An exposed β-strand poses a chemical problem: water already satisfies its backbone groups, so a binder must replace those hydrogen bonds while also accommodating the greasy and charged side chains around them. Such a site is offered by our target, a DUF695 domain-containing protein from Paenibacillaceae.

Target sequence: MSDQWKVYLSKSKTLIRVDVGIIEDVPINDAVTLLEVNIKSRSFFSKKLDNELVGKVEDEIDSHLTDLDFVVGAITYADSKSFYYYTKQKDLLFNMLNKVLSKYKKLKCVISIGDDPNWQFYLENLYPDDLKSN

The starting design is a 69-residue minibinder: RHSEVEYIIEERREGGRTHYIVQVSPNLEVHIDITPRGRARVEFRGEAPEPIVELAREVAATLLRLLVN

Modelled complex:
């Protein structure tokens, strides 16, 4: 677990929060599954996302993570927020995410899962491009 | 693609309040202070030619849209 985080505004007008310290210990070919949790308001007429409520979701998820799970970042959009995790235990993390998220009836939550053994999404979509020698 | 950095943001959290600082130019900063209830105050610190001030106002508006609510 790293304690070095950066926040930036992207050219696509999203707010990115990312753990940049983890790049020094990326568990390539070890934590091979990427999970995205995308959270929106369930209300069609109010697109405003309750940031306090989303913060409670994030905190509850974090309280259940183990050292086989890695919190790598988040993207804030105008009407949704995505949290990103890499994991060595995809089935356990997926089941835990479903249990936690089901408690929040005011939110529409979508979990997406994919294999990313080289952490390509982290390196190309979260890690700030002004820190790369690329 | 989200990793293309437009502005680095300094974030400071204190007692449920969050303060954001964005350096728009060498001599102009945008400060946004958000309470736990989602109220925001925006302050522009420094000075710059009017086109740069307008850019700072656009940055503030964008951040408020993303951070408030």
């Amino acid at each position: 677990m790293s304690d070095q985080w950066k926040v930036y505004l992207s050219k696509s007008k999203t707010l990115i929060r990312v753990d940049v310290g983890i790049i020094e210990d990326v568990p390539i070919n070890d934590a091979v599954t990427l999970l995205e949790v995308n959270i929106k308001s369930r209300s069609f007429f109010s697109k405003k996302l309750d940031n306090e409520l989303v913060g409670k979701v994030e905190d509850e998820i974090d309280s259940h993570l183990t050292d086989l799970d890695f919190v790598v970042g988040a993207i804030t959009y105008a009407d949704s927020k995505s949290f990103y995790y890499y994991t060595k235990q995809k089935d356990l993390l997926f089941n835990m995410l479903n249990k936690v998220l089901s408690k929040y009836k005011k939110l529409k939550c979508v979990i997406s899962i994919g294999d990313d053994p080289n952490w390509q999404f982290y390196l190309e979509n979260l890690y700030p491009d002004d820190l790369k020698s690329n | 693609r989200h990793s293309e950095v437009e502005y680095i943001i300094e974030e400071r959290r204190e007692g449920g309040r969050t303060h954001y600082i964005v350096q728009v130019s060498p001599n102009l900063e945008v400060h946004i202070d958000i309470t736990p209830r989602g109220r925001a105050r925006v302050e522009f610190r420094g000075e710059a030619p009017e086109p740069i001030v307008e850019l700072a106002r656009e940055v503030a508006a964008t951040l408020l849209r993303l951070l408030v609510n």

All structures and outcomes here are computed predictions, plausible but unverified by experiment.

At the start, binder Glu4, Glu6, Tyr7 and Ile9 pair their backbone with the target stretch from Val7 to Lys11. The binder's N-terminal loop reaches target Glu124 and Asp129, while its helix lays Leu66 and Leu67 against the surface around target Leu15 and Tyr77. Each design is made from, and compared with, the best so far, called the reference. Changes carry forward only when a design becomes the reference.

The binder is first altered by p.Val5Ile, and its predicted grip loosens. In the N-terminal loop, either side chain rests against target Tyr8, Pro128 and Asp130, but with isoleucine the backbone hydrogen bond to target Asp129 disappears. The extra carbon may push the main chain out of position.

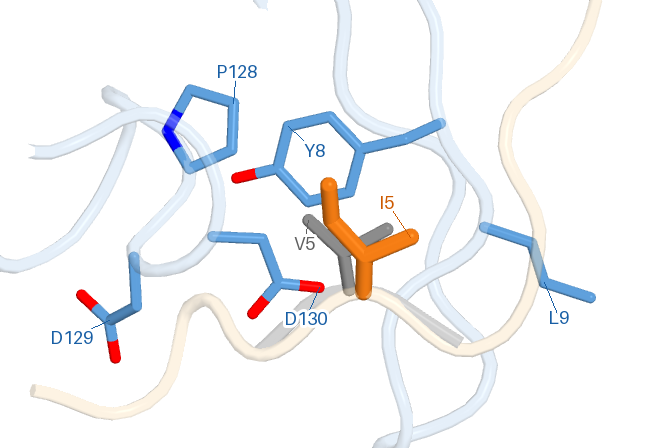
The p.Val5Ile change, with the old side chain gray, the new one orange, and target residues including Tyr8, Pro128 and Asp129 blue. The close-ups each come from a single predicted structure, whose polar contacts are dashed; the text counts only contacts that most of the models share.

My read on p.Glu6Ile, in the first strand, is a large loss in predicted affinity. Glutamate pairs its backbone with target Leu9 and forms a salt bridge with Lys13. Isoleucine does neither, lying instead against target Tyr8, Ser10, Lys11 and Asp130, and binder Ser3 and Val5 lose their bonds to target Asp129. The charge probably helps hold the strand in register.

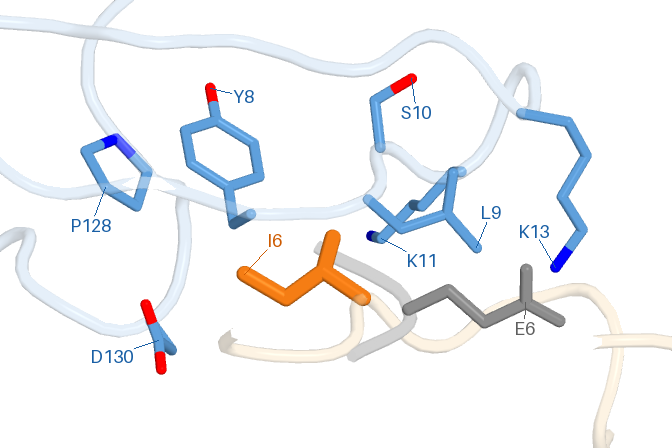
The p.Glu6Ile change near target Tyr8, Leu9, Lys11 and Lys13.

For p.Val68Ala, the model expects binding to rise. Valine in the C-terminal loop only grazes target Asn51, whereas alanine's backbone hydrogen-bonds to target Lys48. Binder Arg65 also gains a backbone bond to that lysine, and binder His2 gains one to target Tyr8. A smaller side chain plausibly lets the tail settle closer. This design becomes the reference.

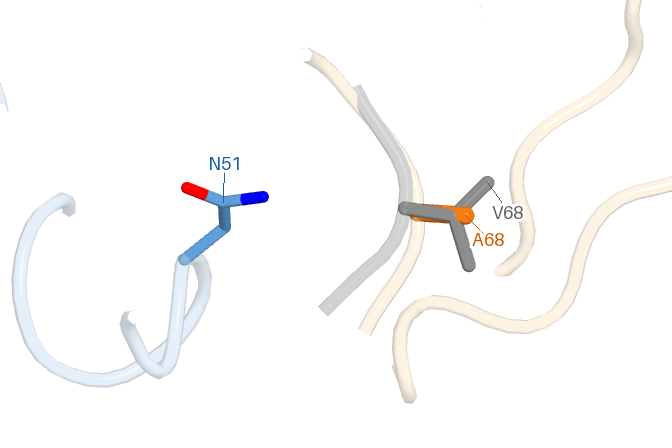
The p.Val68Ala change beside target Asn51.

With p.Arg37Tyr and p.Ala68Leu, modelled binding is diminished. Loop residue 37 gives up a faint contact with target Glu52. Leu68 merely brushes target Asn51, and the bonds to target Lys48 and Tyr8 that came with alanine vanish. This fits a size limit at 68, although the tyrosine could contribute.

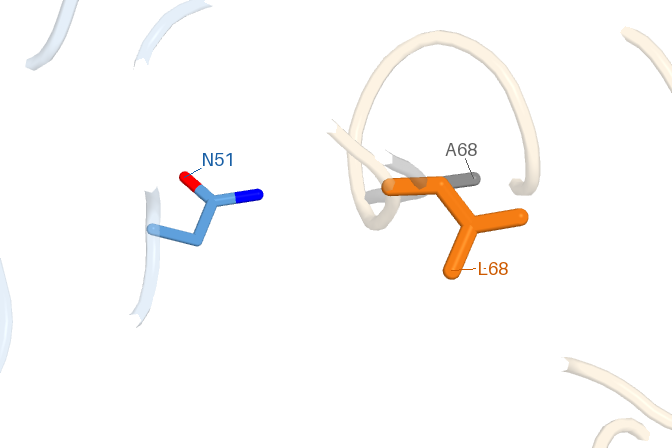
The p.Ala68Leu change beside target Asn51.

Altering the binder by p.Glu4His and p.Glu11Asp loosens its computed grip. In the loop, His4 replaces a like-charge encounter with target Asp129 by hydrogen bonds, which looks helpful. In the second strand, however, the shorter Asp11 loses the salt bridge to target Arg17 and most of its contact with Val7. Binder His2 also lets go of target Tyr8, Thr14 and Ile16. These losses may outweigh any local gain.

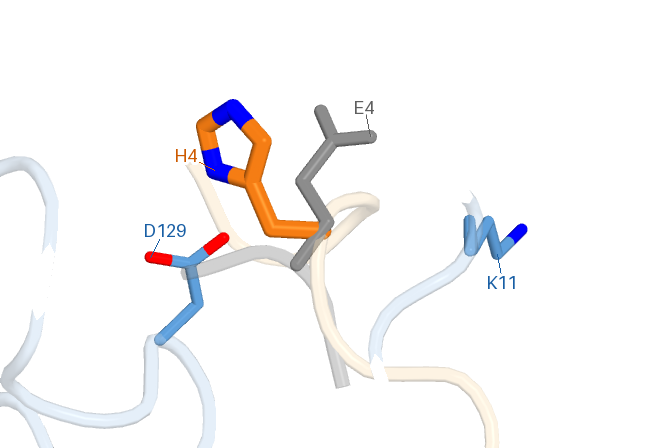
The p.Glu4His change with target Lys11 and Asp129.

I read p.Arg1Ile with p.Ser3Glu as a probable loss in modelled affinity. Binder residue 1 has little contact to surrender. Ser3, though, hydrogen-bonds to the backbones of target Glu124 and Asp129, and glutamate abandons these for target Ser10 and Ser12. Binder His2 loses contacts too, suggesting that the new bonds come at the price of rearranging the loop.

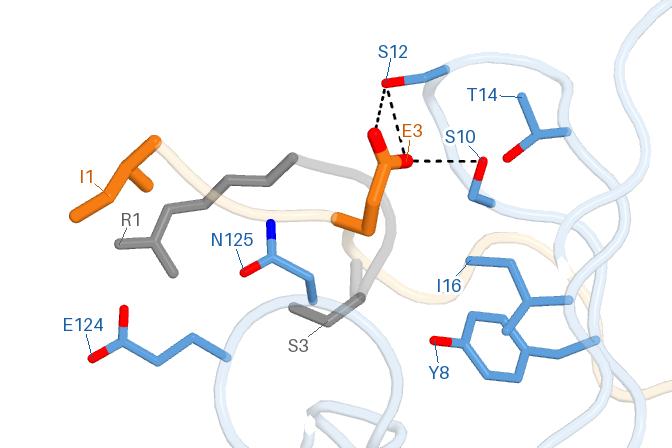
The p.Ser3Glu and p.Arg1Ile changes near target Ser10, Ser12, Ile16 and Glu124.

For p.Val5Ile with p.Glu6Asp, binding is expected to fall. Ile5 leaves the patch formed by target Tyr8, Pro128 and Asp130. Asp6 keeps the negative charge but loses the salt bridge to target Lys13 and the pairing with Leu9, ending up near the target's like-charged Asp129. Reach may matter as well as charge, though p.Val5Ile is already unfavorable alone.

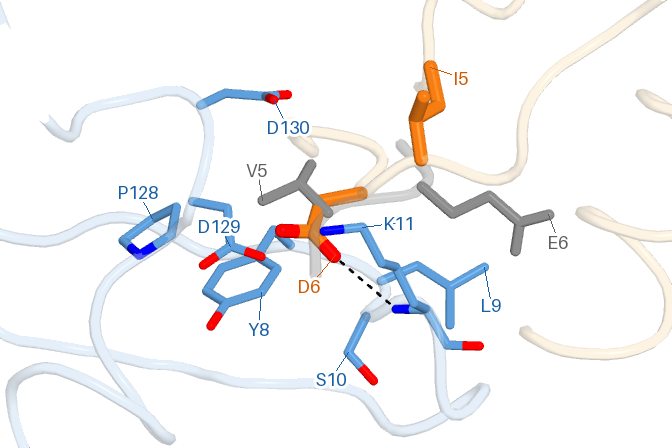
The p.Glu6Asp and p.Val5Ile changes near target Tyr8, Leu9, Lys11 and Asp129.

In the p.Ala68Met mutant, predicted binding is diminished. Binder residues 65 and 68 lose their backbone bonds to target Lys48, and a new contact between binder Asn69 and target Leu49 apparently cannot compensate. Even flexible methionine behaves like valine and leucine here, strengthening the case that size is the issue.

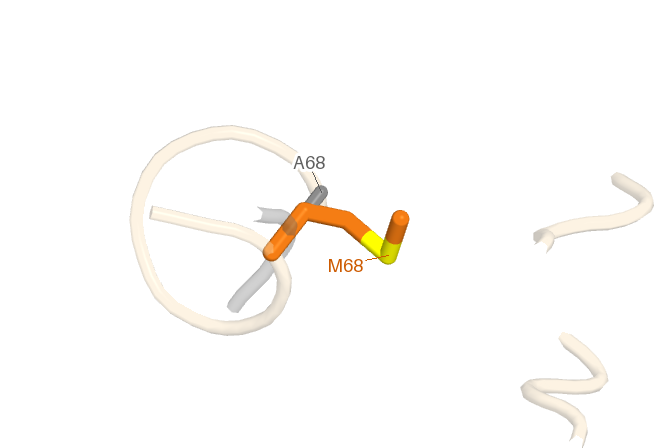
The p.Ala68Met change, with no target residue near enough to draw.

The binder is next altered by p.Ile9Met and p.Arg13Glu, and its modelled grip loosens greatly. Ile9, between the strands, pairs with target Val7 and covers Val7, Tyr8 and Leu9; methionine makes no lasting contact. Reversing the charge at strand position 13 might seem to suit target Arg17, yet no salt bridge forms, and the binder shifts on the target. Losing the anchor at 9 is a likely cause, though it is not isolated.

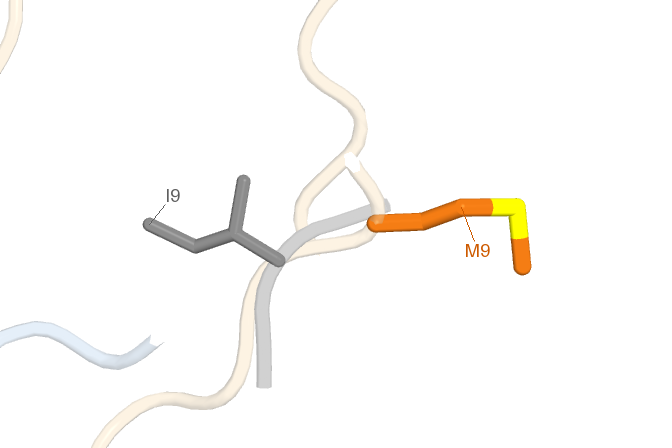
The p.Ile9Met change, with the old binder laid onto the new pose and no target residue near enough to draw.

My read on p.His2Asn with p.Ser3Leu is a steep drop in predicted affinity. His2 hydrogen-bonds to target Tyr8, Ser12 and Thr14 and nestles against Ile16, Ile75 and Tyr77; asparagine retains none of this. Leu3 finds target Ile16 and Leu126 but forfeits serine's hydrogen bonds. New greasy contact seems a poor substitute for that network.

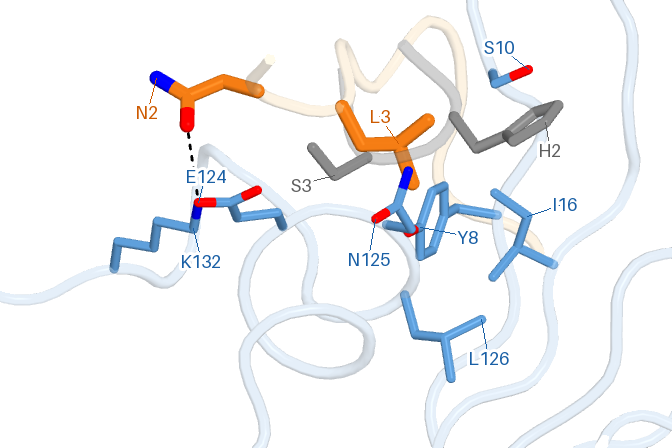
The p.Ser3Leu and p.His2Asn changes near target Ile16, Glu124, Leu126 and Lys132.

For p.Arg65Ala, the model expects binding to hold. This helix residue bonds to target Lys48 through its backbone, which alanine does too, so the long charged side chain appears dispensable. With no clear gain, the reference keeps arginine.

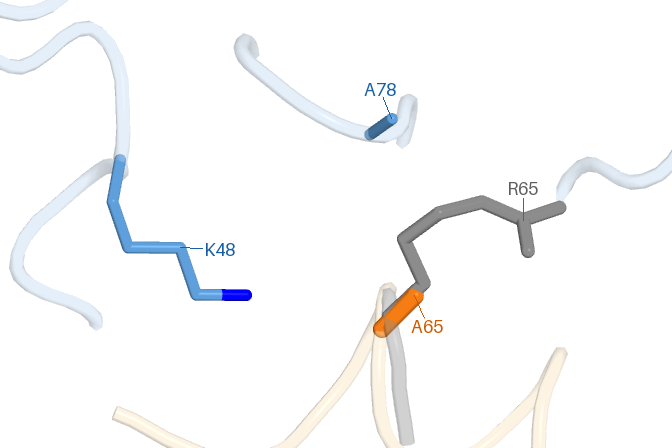
The p.Arg65Ala change with target Lys48 and Ala78.

With p.Ser3Val and p.Leu63Ile, computed binding is sharply diminished. Val3 lacks serine's hydroxyl but makes backbone bonds to target Glu124 and Asp129, while binder His2 loses its hold on target Tyr8, Thr14 and Ile16. Position 63 loses a light touch on target Leu9 and Leu15. The contacts hardly explain so large a drop; β-branched isoleucine may also sit less comfortably in the helix.

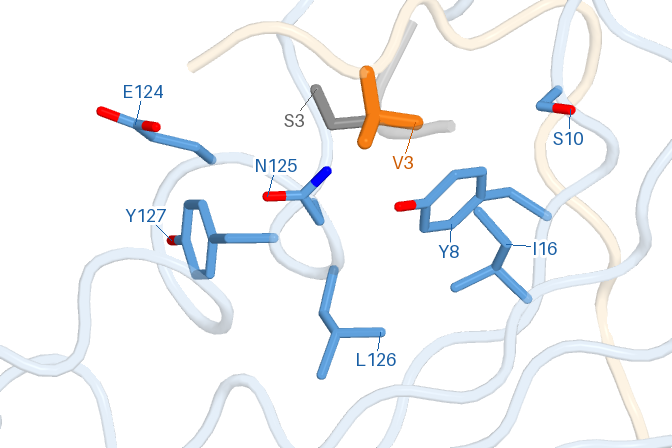
The p.Ser3Val change near target Tyr8, Ile16, Glu124 and Asn125.

Altering the binder by p.His2Leu and p.Leu66Glu greatly weakens its predicted grip. The model cannot place this design reliably, so only the old contacts can guide us. Leucine cannot supply histidine's side-chain hydrogen bonds, and glutamate would bring a charge to where Leu66 lies against target Thr14, Thr76 and Tyr77. Stripping water from a carboxylate is costly, but either change could be responsible.

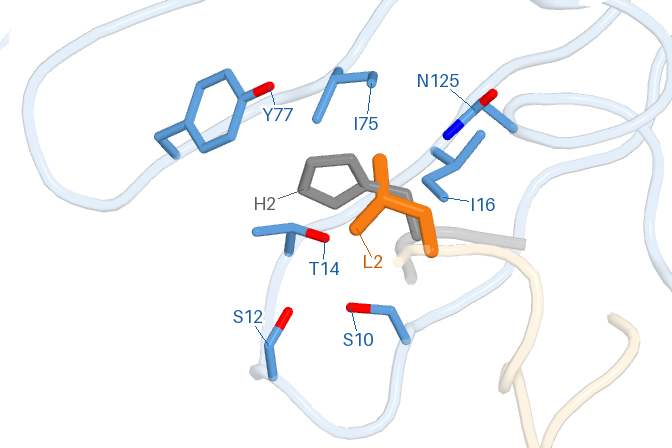
The p.His2Leu change near target Ser12, Thr14, Ile16 and Tyr77.

I read p.Ile8Met with p.Leu63Gln as a large loss in computed affinity. Again no trustworthy binding geometry emerges. In the reference, strand residue Ile8 only skims target Val7, Tyr8 and Asp130, and Leu63 is similarly peripheral, so contacts explain little. These hydrophobic residues may instead support the binder's own fold.

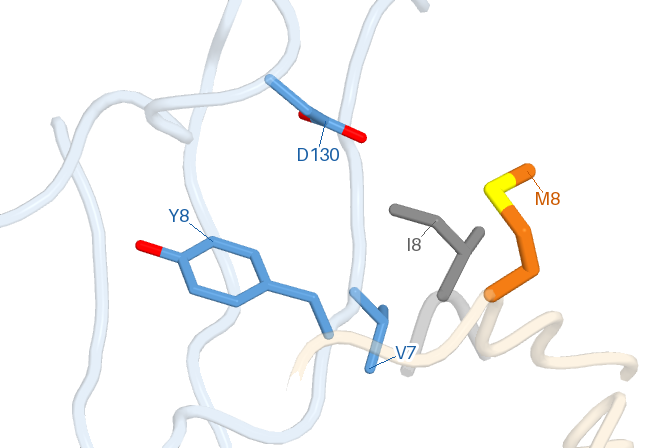
The p.Ile8Met change, laid onto the earlier design's pose, with target Val7, Tyr8 and Asp130.

For p.Arg1Met with p.Ile9Val, binding is predicted to rise. Val9 preserves the backbone pairing with target Val7 and the packing against Val7, Tyr8 and Leu9, and adds target Leu15. Residue 1 remains marginal, and binder His2 loses its bond to target Thr14. A compact branched side chain may seat better on this hydrophobic patch, although removing the arginine's charge could also help. Both changes join Ala68 in the new reference.

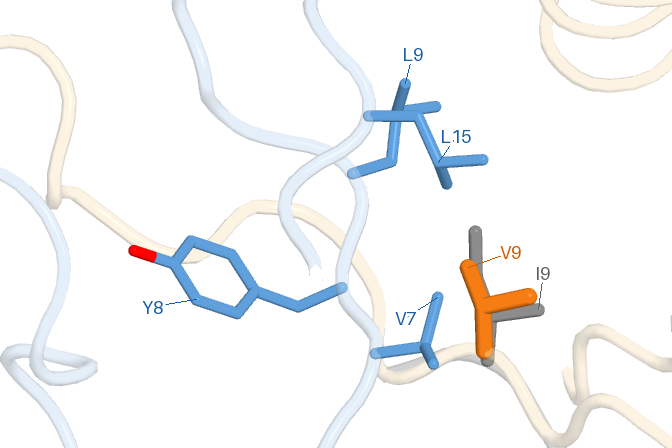
The p.Ile9Val change with target Val7, Tyr8, Leu9 and Leu15.

In the mutant carrying p.Tyr7Gln and p.Leu66Pro, predicted binding is severely diminished. Its placement is too uncertain to yield contacts. In the reference, strand residue Tyr7 pairs with and leans on target Leu9, while Leu66 spans target Thr14, Leu15, Thr76, Tyr77 and Ala78. Glutamine offers less nonpolar surface, and proline, lacking an amide hydrogen, may distort the helix.

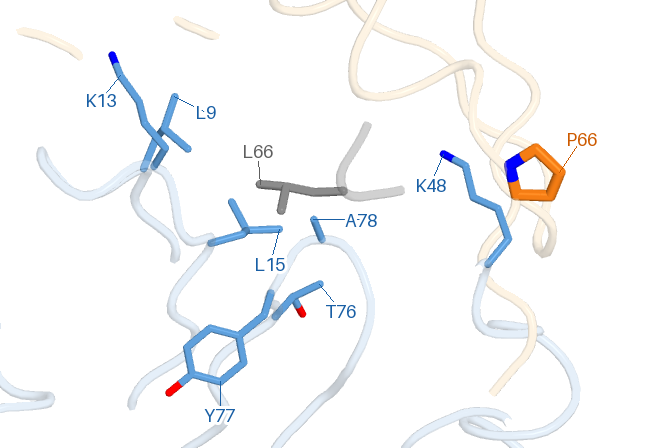
The p.Leu66Pro change, laid onto the earlier design's pose, near target Leu15, Thr76, Tyr77 and Ala78.

The binder is altered by p.His2Pro and p.Ser3Tyr, and its expected grip slackens. His2 is only loosely engaged in this reference, as is its replacement. Tyr3 reaches target Ile16 and Ile75 and hydrogen-bonds to Tyr77, and binder Glu4 gains a salt bridge to target Lys11. These additions apparently cannot repay the loss of serine's bonds to target Glu124 and Asp129.

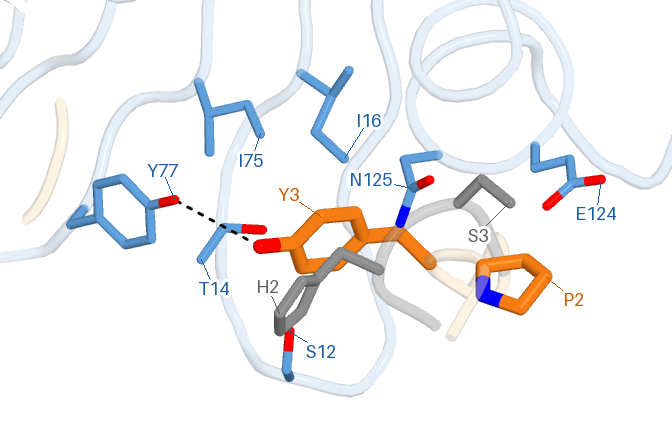
The p.Ser3Tyr and p.His2Pro changes near target Ile16, Ile75, Tyr77 and Asn125.

My read on p.Glu11Asp with p.Arg65Tyr is a major loss in predicted affinity. Tyr65 keeps arginine's contacts with target Lys48 and Ala78, but Asp11 loses target Val7 and Arg17. The binder moves, breaking the backbone bonds from its Ser3 and Glu4 to target Asp129 and Lys11. Suspicion again falls on the shorter acid, though it is never tested alone.

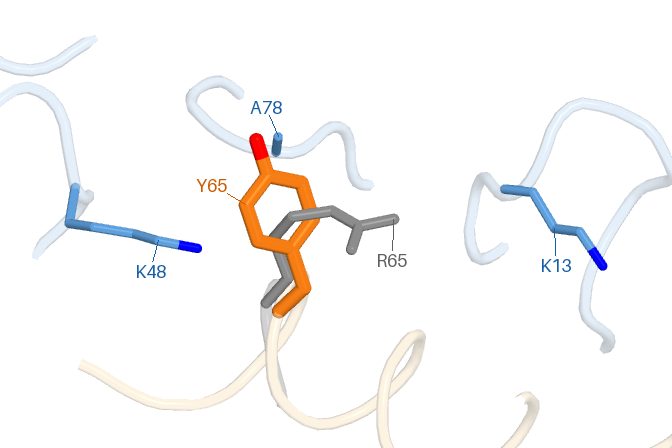
The p.Arg65Tyr change with target Lys13, Lys48 and Ala78.

For p.His2Pro with p.Leu67Val, the model expects binding to stay about level. Pro2 rests on target Asn125. In the helix, Val67 keeps the backbone bond to target Asn51 but no longer reaches Leu15, and binder Leu66 loses target Ala78. Proline's apparent tolerance here suggests that tyrosine was the costly partner in its earlier pairing. The reference stands.

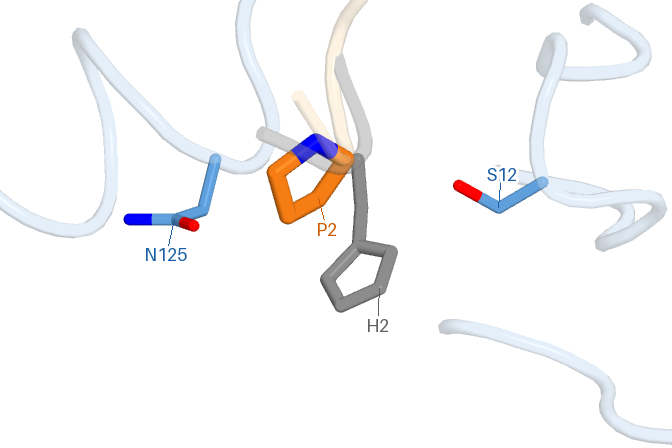
The p.His2Pro change with target Ser12 and Asn125.

The best design overall carries p.Arg1Met, p.Ile9Val and p.Val68Ala. It is predicted to bind far better than the start, with a confidently modelled interface.

Final sequence: MHSEVEYIVEERREGGRTHYIVQVSPNLEVHIDITPRGRARVEFRGEAPEPIVELAREVAATLLRLLAN

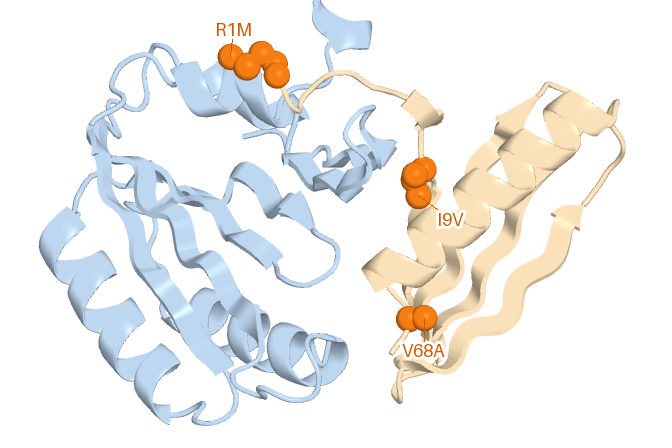
The final complex, with the target pale blue, the binder pale orange, and the side chains from p.Arg1Met, p.Ile9Val and p.Val68Ala as orange spheres.

The predictions favor a binder that pairs its backbone along target Val7 to Lys11 and supports that pairing with closely fitted side chains. On the binder, that means valine at 5, tyrosine at 7, a compact branched hydrophobe at 9, and glutamates at 6 and 11, long enough to reach target Lys13 and Arg17. At one end, a small hydrogen-bonding serine at 3 ties down the loop. At the other, leucine at 66 covers the patch around target Tyr77, and alanine at 68 appears to let the backbone reach target Lys48.

Binder positions 1, 65 and 67 look more permissive, as does 2 in the final design. The predictions argue against extra bulk at 5 or 68 and against trading Glu6 for a hydrophobe. Less certainly, because the evidence comes from paired changes, they also discourage larger residues at 3, shortened acids at 6 or 11, methionine at 9, charge or proline at 66, and disturbing Ile8 or Leu63.